User: A loop valine, set between a leucine and a glycine, marks a site on a cobalamin-binding protein from Rhodobacterales, and a nanobody is designed against it.

The target sequence, possibly a single domain: MAPPHPEVGDSSGDEAAADITCLPFAQVTAEALDRIRPDVVVSSLVGPGFDCLDLSERLAAAGFRGKYRAIAPTVPDPDLVRREITDRFPALDFDLVVLADRS

The starting nanobody: DVQLVESGGGLVQPGGSLRLSCAASGDTSSIHRMGWYRQAPGKQRELVATINSGGNTHYADSVKGRFTISRDNAKNTVYLQMNSLRPEDTAVYYCNAHARTYYGSVDYYWGQGTLVTVSS

Backbone model:
């Protein structure tokens, strides 16, 4: 299930759920990222007042060097989304996770 | 369903200007971003300009300062003002809308494409 707000946390690959912080998009600021120091940011592809392009811009502007993963159940052209973000923000470790695309 | 109707393509000389229009109809309340993409022969479709529902814009580096995207929310229409056109801008231009679905997925809708040719 894609989160309705960006989530930030530790990407250690185990059950680090205690290290997850959920922030409204408006509160994803350079100050908040410096305080939380997340390894991974996760969001829905589109959410309240933002989409992945908006969040990518903010993360890049804040100097975020971790992973950003946007999640969607379906996307007609996932490579188009990936190219839009990676071309614009080449230093951002972005990927799109399409839940229905398990074929 | 969202339908997109494009207009404004044509032949123009280098240095000239052209204005593309894209009117959206149908379930337009689900649209959170509209934009323009282009595809030249033998190349992948690439983003030209996009605008979200709050008015924030993004441009490909190759068009910054020359192209301007704008929207008229009352008409559900986006425009691409293309100035200082170059032969390299020759492509089929596609209007695109990103619409959120009930479960947080995104559907993409595309116009039919309009050809822009920049040549003397």
């Amino acid at each position: 299930m894609a989160p309705p707000h960006p989530e930030v946390g530790d990407s250690s690959g185990d059950e680090a759920a205690a290290d997850i912080t959920c922030l409204p998009f408006a509160q994803v600021t350079a100050e908040a990222l410096d305080r939380i120091r997340p390894d991974v940011v996760v969001s829905s592809l589109v959410g309240p007042g933002f989409d992945c392009l908006d969040l990518s811009e903010r993360l890049a502007a804040a100097g975020f060097r971790g992973k950003y993963r946007a999640i969607a159940p379906t996307v007609p052209d996932p490579d188009l989304v990936r190219r839009e973000i990676t071309d614009r923000f080449p230093a951002l470790d972005f990927d799109l996770v399409v839940l229905a695309d398990r074929s | 369903d969202v339908q997109l109707v494009e207009s404004g393509g044509g032949l123009v000389q280098p240095g000239g200007s052209l204005r593309l229009s894209c009117a959206a109809s149908g379930d337009t309340s689900s649209i959170h971003r509209m934009g323009w993409y282009r595809q030249a022969p033998g190349k992948q479709r690439e983003l030209v300009a996009t605008i979200n529902s709050g008015g924030n814009t993004h441009y490909a580096d190759s068009v910054k300062g020359r192209f301007t995207i704008s929207r008229d929310n009352a008409k559900n229409t986006v425009y691409l003002q293309m100035n200082s056109l170059r032969p390299e801008d020759t492509a089929v231009y596609y209007c695109n809308a990103h619409a959120r679905t009930y479960y947080g997925s995104v559907d993409y809708y595309w116009g039919q494409g309009t050809l822009v040719t920049v040549s003397s």

How do they meet?

Reply: That valine is the target's V46, touched by the binder's H32 in CDR1 and by R100 and V106 in CDR3. Binder R33 forms salt bridges with target D51 and D54, while framework residues Y37 and W110 rest on target L80. Numbering is sequential, with no antibody scheme. Every structure and binding outcome here is computed, and none is measured. Each mutant is built from and compared with the incumbent, the best design so far.

User: Does N52H with R100L improve complementarity with the target?

Reply: No, predicted binding worsens. In the incumbent, N52 hydrogen-bonds to target D54 and R100 lies against target V46. The mutant has no reliable pose, so its contacts cannot explain the loss.

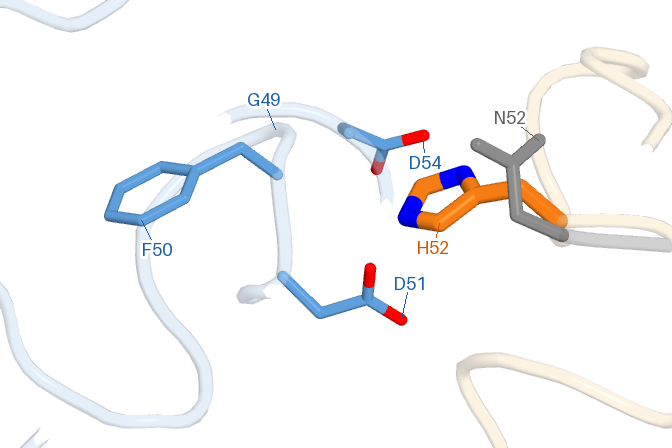
N52H near target D51 and D54, with the old side chain gray, the new one orange and target residues blue. The close-ups each come from a single predicted structure, whose polar contacts are dashed; the text follows the consensus of the predictions, so the two can differ.

User: Does H58Y with S105I make the association less stable?

Reply: Yes, it is predicted to be less stable. H58 sits against target L53 and E57, and S105 hydrogen-bonds to target T74. Isoleucine lacks serine's hydroxyl, which may matter, but the mutant's placement is too uncertain to tell.

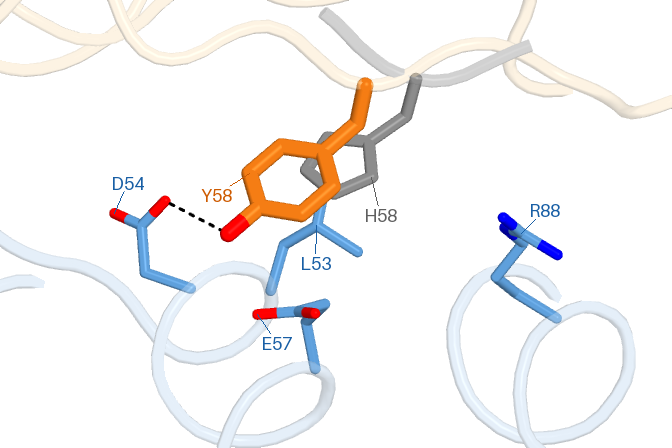
H58Y near target L53, E57 and R88.

User: Is V106F harmful or helpful?

Reply: Very helpful, by prediction. Phenylalanine keeps valine's contacts with target L45 and V46 and reaches P76 too. Binder G104 gains backbone hydrogen bonds with target L45 and V46, and Y108 meets target D77, though S105 loses one bond to T74. The larger ring probably fills this nonpolar patch and settles CDR3. This mutant becomes the incumbent.

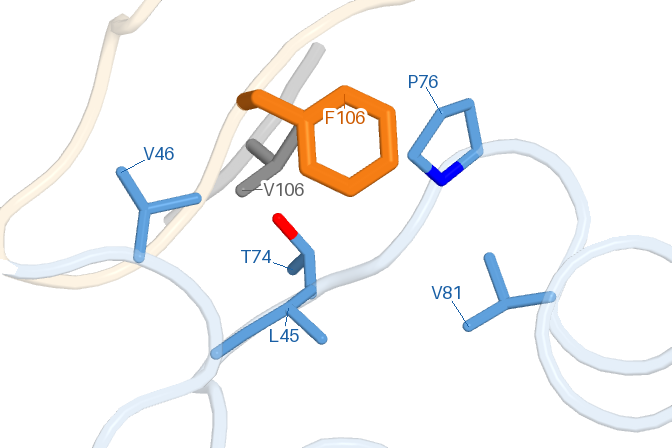
V106F among target L45, V46 and P76.

User: Does H32L with N56K make a weaker binder?

Reply: Yes, a much weaker one is predicted. L32 keeps target V46 but loses histidine's contact with D51. K56 turns a hydrogen bond with target E57 into a salt bridge, while N52 loses its bond to target D54. The new charge pair apparently cannot offset the losses.

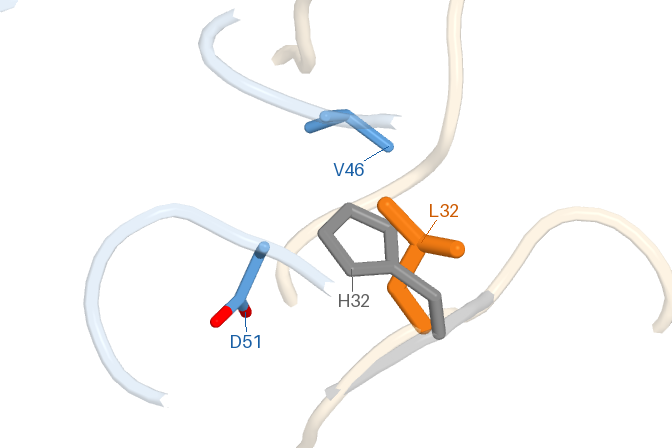
H32L beside target V46 and D51.

User: Up, down or flat: how do H58N and H98R together affect binding?

Reply: Up, in the prediction. N58 trades contact with target L53 and E57 for a hydrogen bond to R88. H98 only grazes target D51, whereas the longer, positive R98 forms a salt bridge with E84. Binder H32 gains a hydrogen bond to D51, and Y37 loses its packing against E84. Both substitutions carry forward, their shares of the gain unresolved.

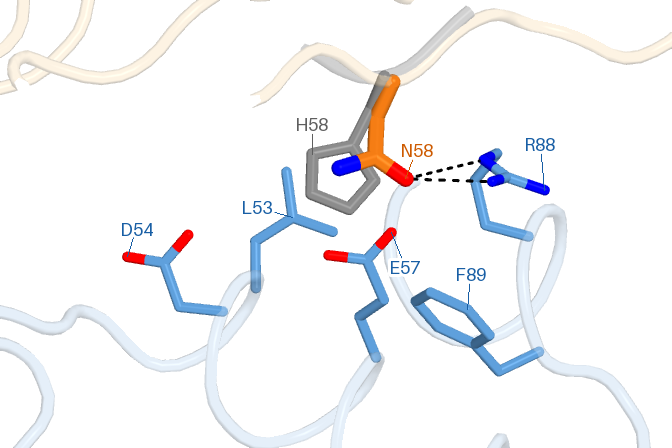
H58N near target L53, E57 and R88.

User: Does G104Y strengthen or weaken the complex?

Reply: Neither, as modelled. Tyrosine adds contact with target P4 and S44 and keeps the backbone bond to V46, but the one to L45 goes, as does binder Y108's contact with target D77. Gains and losses seem to cancel, and the incumbent stays.

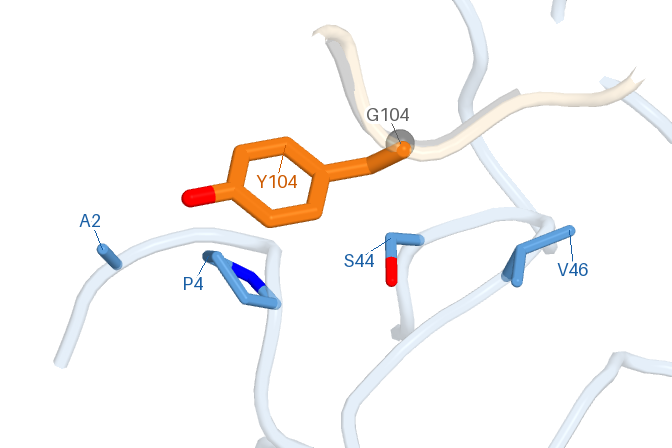
G104Y near target P4, S44 and V46.

User: Does H32W with R98F improve the fit?

Reply: No, predicted binding worsens greatly. W32 keeps histidine's contacts and adds target G49 and F50, but F98 gives up the E84 salt bridge and merely brushes target L45 and V46. The binder shifts, and its R33 leaves target D51, L53 and D54 for E84. The added aromatic bulk may displace the charge pairs.

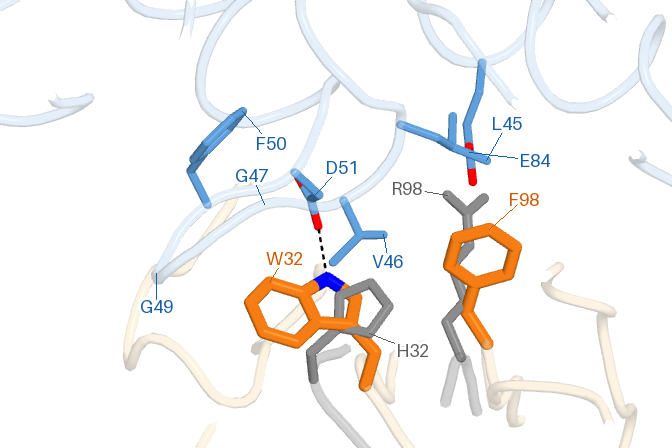
H32W and R98F near target V46, F50, D51 and E84.

User: Do R33I, N56Y and Y103L destabilize the association?

Reply: Yes, predicted stability falls sharply. Isoleucine cannot make R33's salt bridges with target D51 and D54. N56's bond to target E57 and Y103's contact with target P73 are also at stake, and no trustworthy pose emerges to separate the effects.

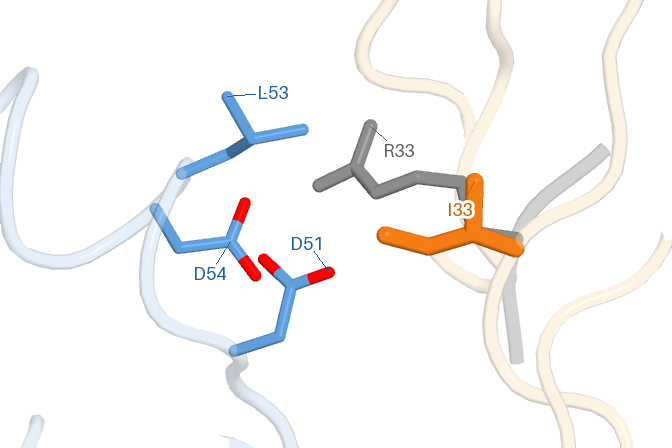
R33I near target D51, L53 and D54.

User: Are H32K, R33L and R100S together harmful or helpful?

Reply: Very harmful, the prediction suggests. The incumbent's H32 and R33 engage target D51, while its R100 touches target V46 and bonds to the G47 backbone. Lysine next door apparently cannot make up for the missing arginines, though the mutant's pose is unresolved.

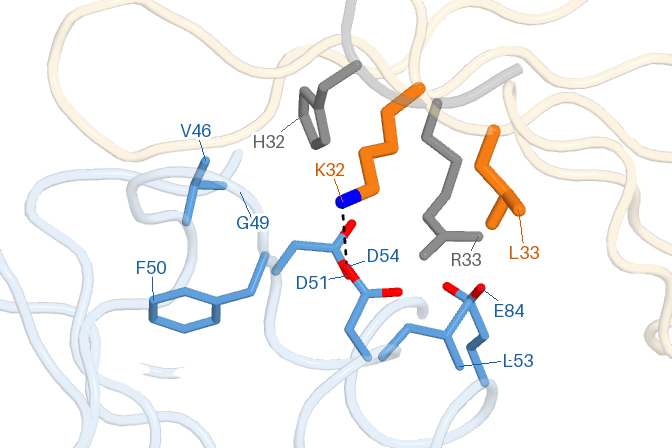
R33L and H32K near target V46, D51 and D54.

User: Does N58A make a weaker binder?

Reply: Yes, it is predicted to be weaker. Asparagine hydrogen-bonds to target R88, which alanine hardly reaches. As a lone substitution, this suggests that the amide contributes here.

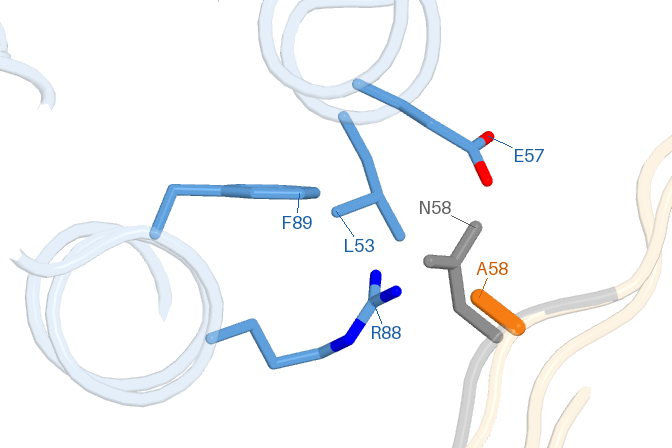
N58A near target E57 and R88.

User: Up, down or flat for R33M, Y103T and F106V?

Reply: Far down, as computed. M33 loses both salt bridges, and T103 only skims target P73. V106 keeps target L45 and gains a backbone bond to T74, but loses the ring's contacts with V46, P76 and V81. Binder H32 and N56 also lose hydrogen bonds, and new ones from R100 and S105 seem poor compensation.

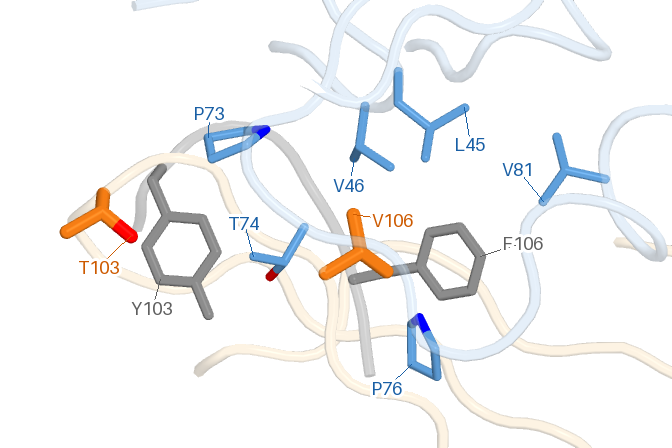
F106V and Y103T near target L45, V46, P73 and P76.

User: Do R33A, Y59Q and S105T strengthen or weaken the complex?

Reply: They are predicted to weaken it greatly. Alanine removes the charge facing target D51 and D54. Y59 bonds to target R88 through its backbone, and threonine retains a hydroxyl like the one S105 can offer target T74. That makes R33A the likeliest cause, but there is no dependable pose to check.

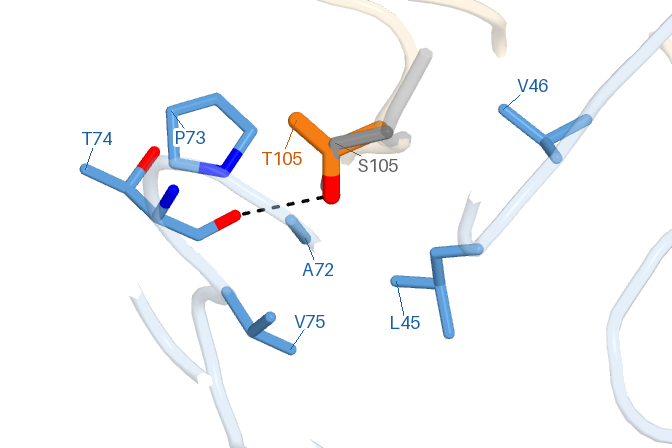
S105T near target P73 and T74.

User: Do R98G, Y102D and F106Y improve complementarity?

Reply: No, predicted binding is far worse. Glycine cannot bridge to target E84, Y106 brings a hydroxyl to a nonpolar patch, and D102 adds negative charge near an acidic target, although Y102 has no lasting contact. Any could matter, since the mutant cannot be placed with confidence.

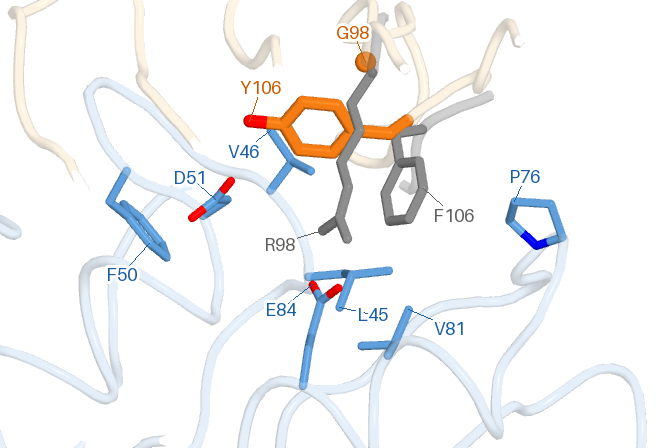
F106Y and R98G, overlaid on the incumbent's pose, near target L45, V46, P76 and E84.

User: Does Y103I make the association less stable?

Reply: No, predicted stability is about the same. Isoleucine rests on target P73 as tyrosine does, so that contact seems not to need a ring. The incumbent stays.

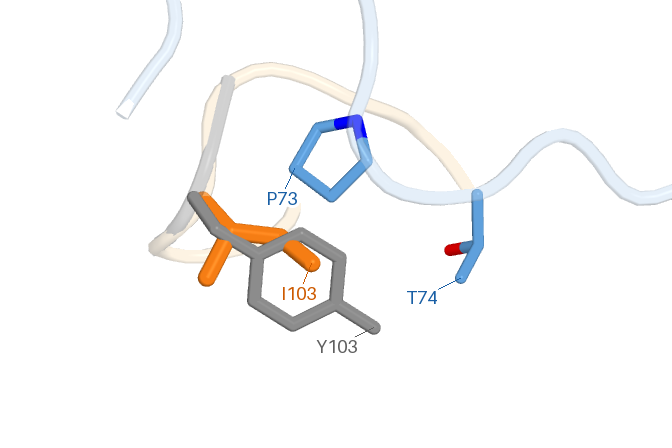
Y103I beside target P73 and T74.

User: Is Y103E harmful or helpful?

Reply: Neither, by prediction. Glutamate also lies against target P73, presumably through its methylenes, while binder F106 loses target V81. The position tolerates even a charge, but tyrosine is retained.

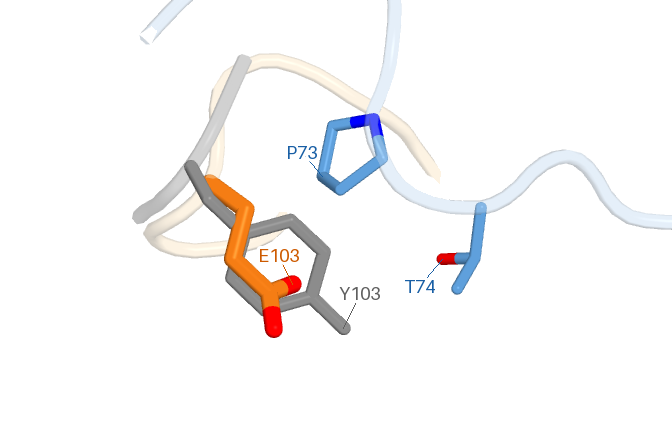
Y103E beside target P73 and T74.

User: Do R33Y, N56S and R100F make a weaker binder?

Reply: Yes, far weaker in the prediction. Two arginines become neutral rings, removing the charge facing target D51 and D54 and changing the residue against V46, while serine shortens the reach toward target E57. No credible pose shows which matters most.

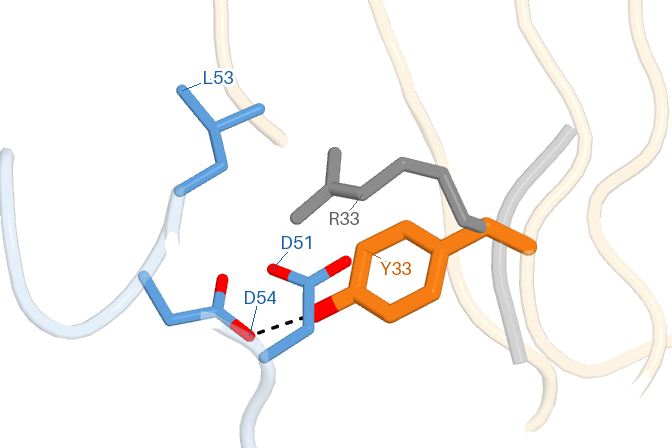
R33Y near target D51, L53 and D54.

User: Up, down or flat for H32N, G104T and S105W?

Reply: Steeply down, as modelled. N32 hardly meets target V46 and D51. T104 loses glycine's backbone bonds to target L45 and V46, and W105 trades the bond to target T74 for contact with P73, which binder Y103 loses. A branched residue beside a bulky one may unseat CDR3.

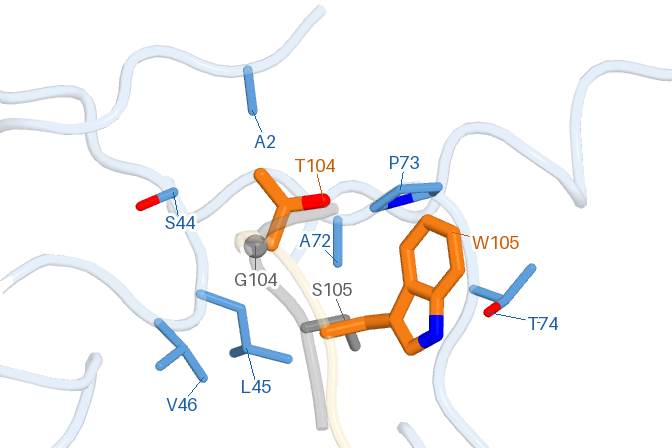
S105W and G104T near target L45, V46, P73 and T74.

User: Do S30R, G104Y and Y108F strengthen or weaken the complex?

Reply: They are predicted to strengthen it. Position 30 has no stable target contact before or after. Y104 meets target M1, P4 and S44, keeping the backbone bond to V46 but not L45. F108 keeps target P76, D77 and L80 and adds V81, which binder F106 releases, while Y59 loses its bond to target R88. G104Y alone is neutral, so the gain presumably involves the other substitutions or the combination. All three carry forward.

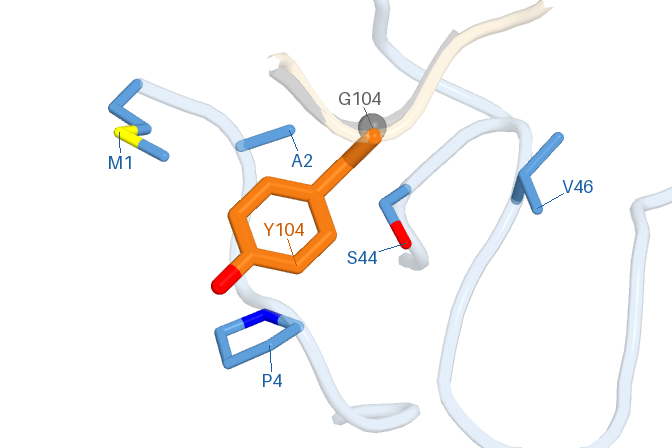
G104Y near target M1, P4, S44 and V46.

User: Do N52K, N56Q and F106Y improve the fit?

Reply: No, predicted binding worsens. K52 turns a hydrogen bond with target D54 into a salt bridge and bonds to the G49 backbone, but Q56 loses target E57. Y106 leaves target P76 and hydrogen-bonds to D51. Binder H32 loses target V46, and F108 loses L80. Even with a new salt bridge from binder D61 to target R88, the polar gains seem not to repay the lost nonpolar contact.

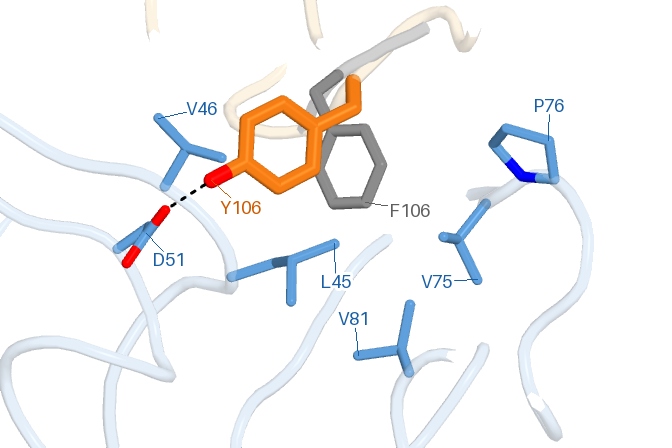
F106Y near target V46, D51 and P76.

User: Which design is best overall?

Reply: The incumbent carrying S30R, H58N, H98R, G104Y, V106F and Y108F. It is predicted to bind far better than the start, with a confidently modelled interface.

Its sequence: DVQLVESGGGLVQPGGSLRLSCAASGDTSRIHRMGWYRQAPGKQRELVATINSGGNTNYADSVKGRFTISRDNAKNTVYLQMNSLRPEDTAVYYCNARARTYYYSFDFYWGQGTLVTVSS

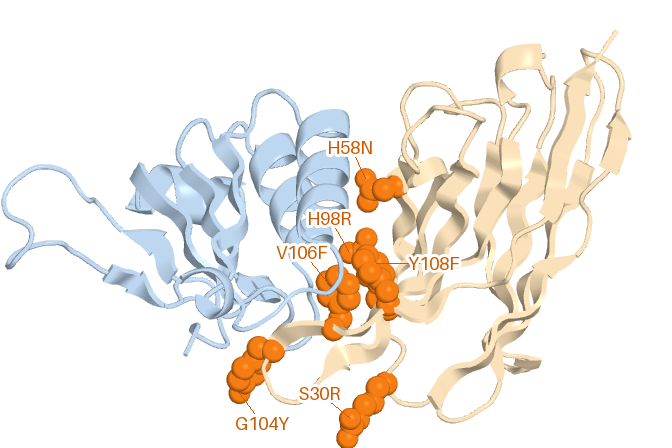
The final complex, with the target pale blue, the binder pale orange and side chains that differ from the start as orange spheres.

User: What does this target want from a binder?

Reply: The predictions favor nonpolar rings beside well-placed positive charges. The clearest case is binder F106, against target L45, V46 and P76. Binder F108, Y37 and W110 cover target L80, and the CDR3 backbone at 104 and 105 bonds to target V46 and T74.

On the acidic side, they favor binder R33 against target D51 and D54, and R98 against E84, with H32, N52 and N56 supplying hydrogen bonds to target D51, D54 and E57. Every mutant replacing R33, R98 or H32 fares far worse, though always with other substitutions present. Asparagine beats alanine at binder position 58, although its bond to target R88 is not seen in the final model. Position 103 is tolerant.

The predictions argue against shrinking F106 and, less directly, against adding a hydroxyl there, crowding 105, or trading established contacts for an extra salt bridge.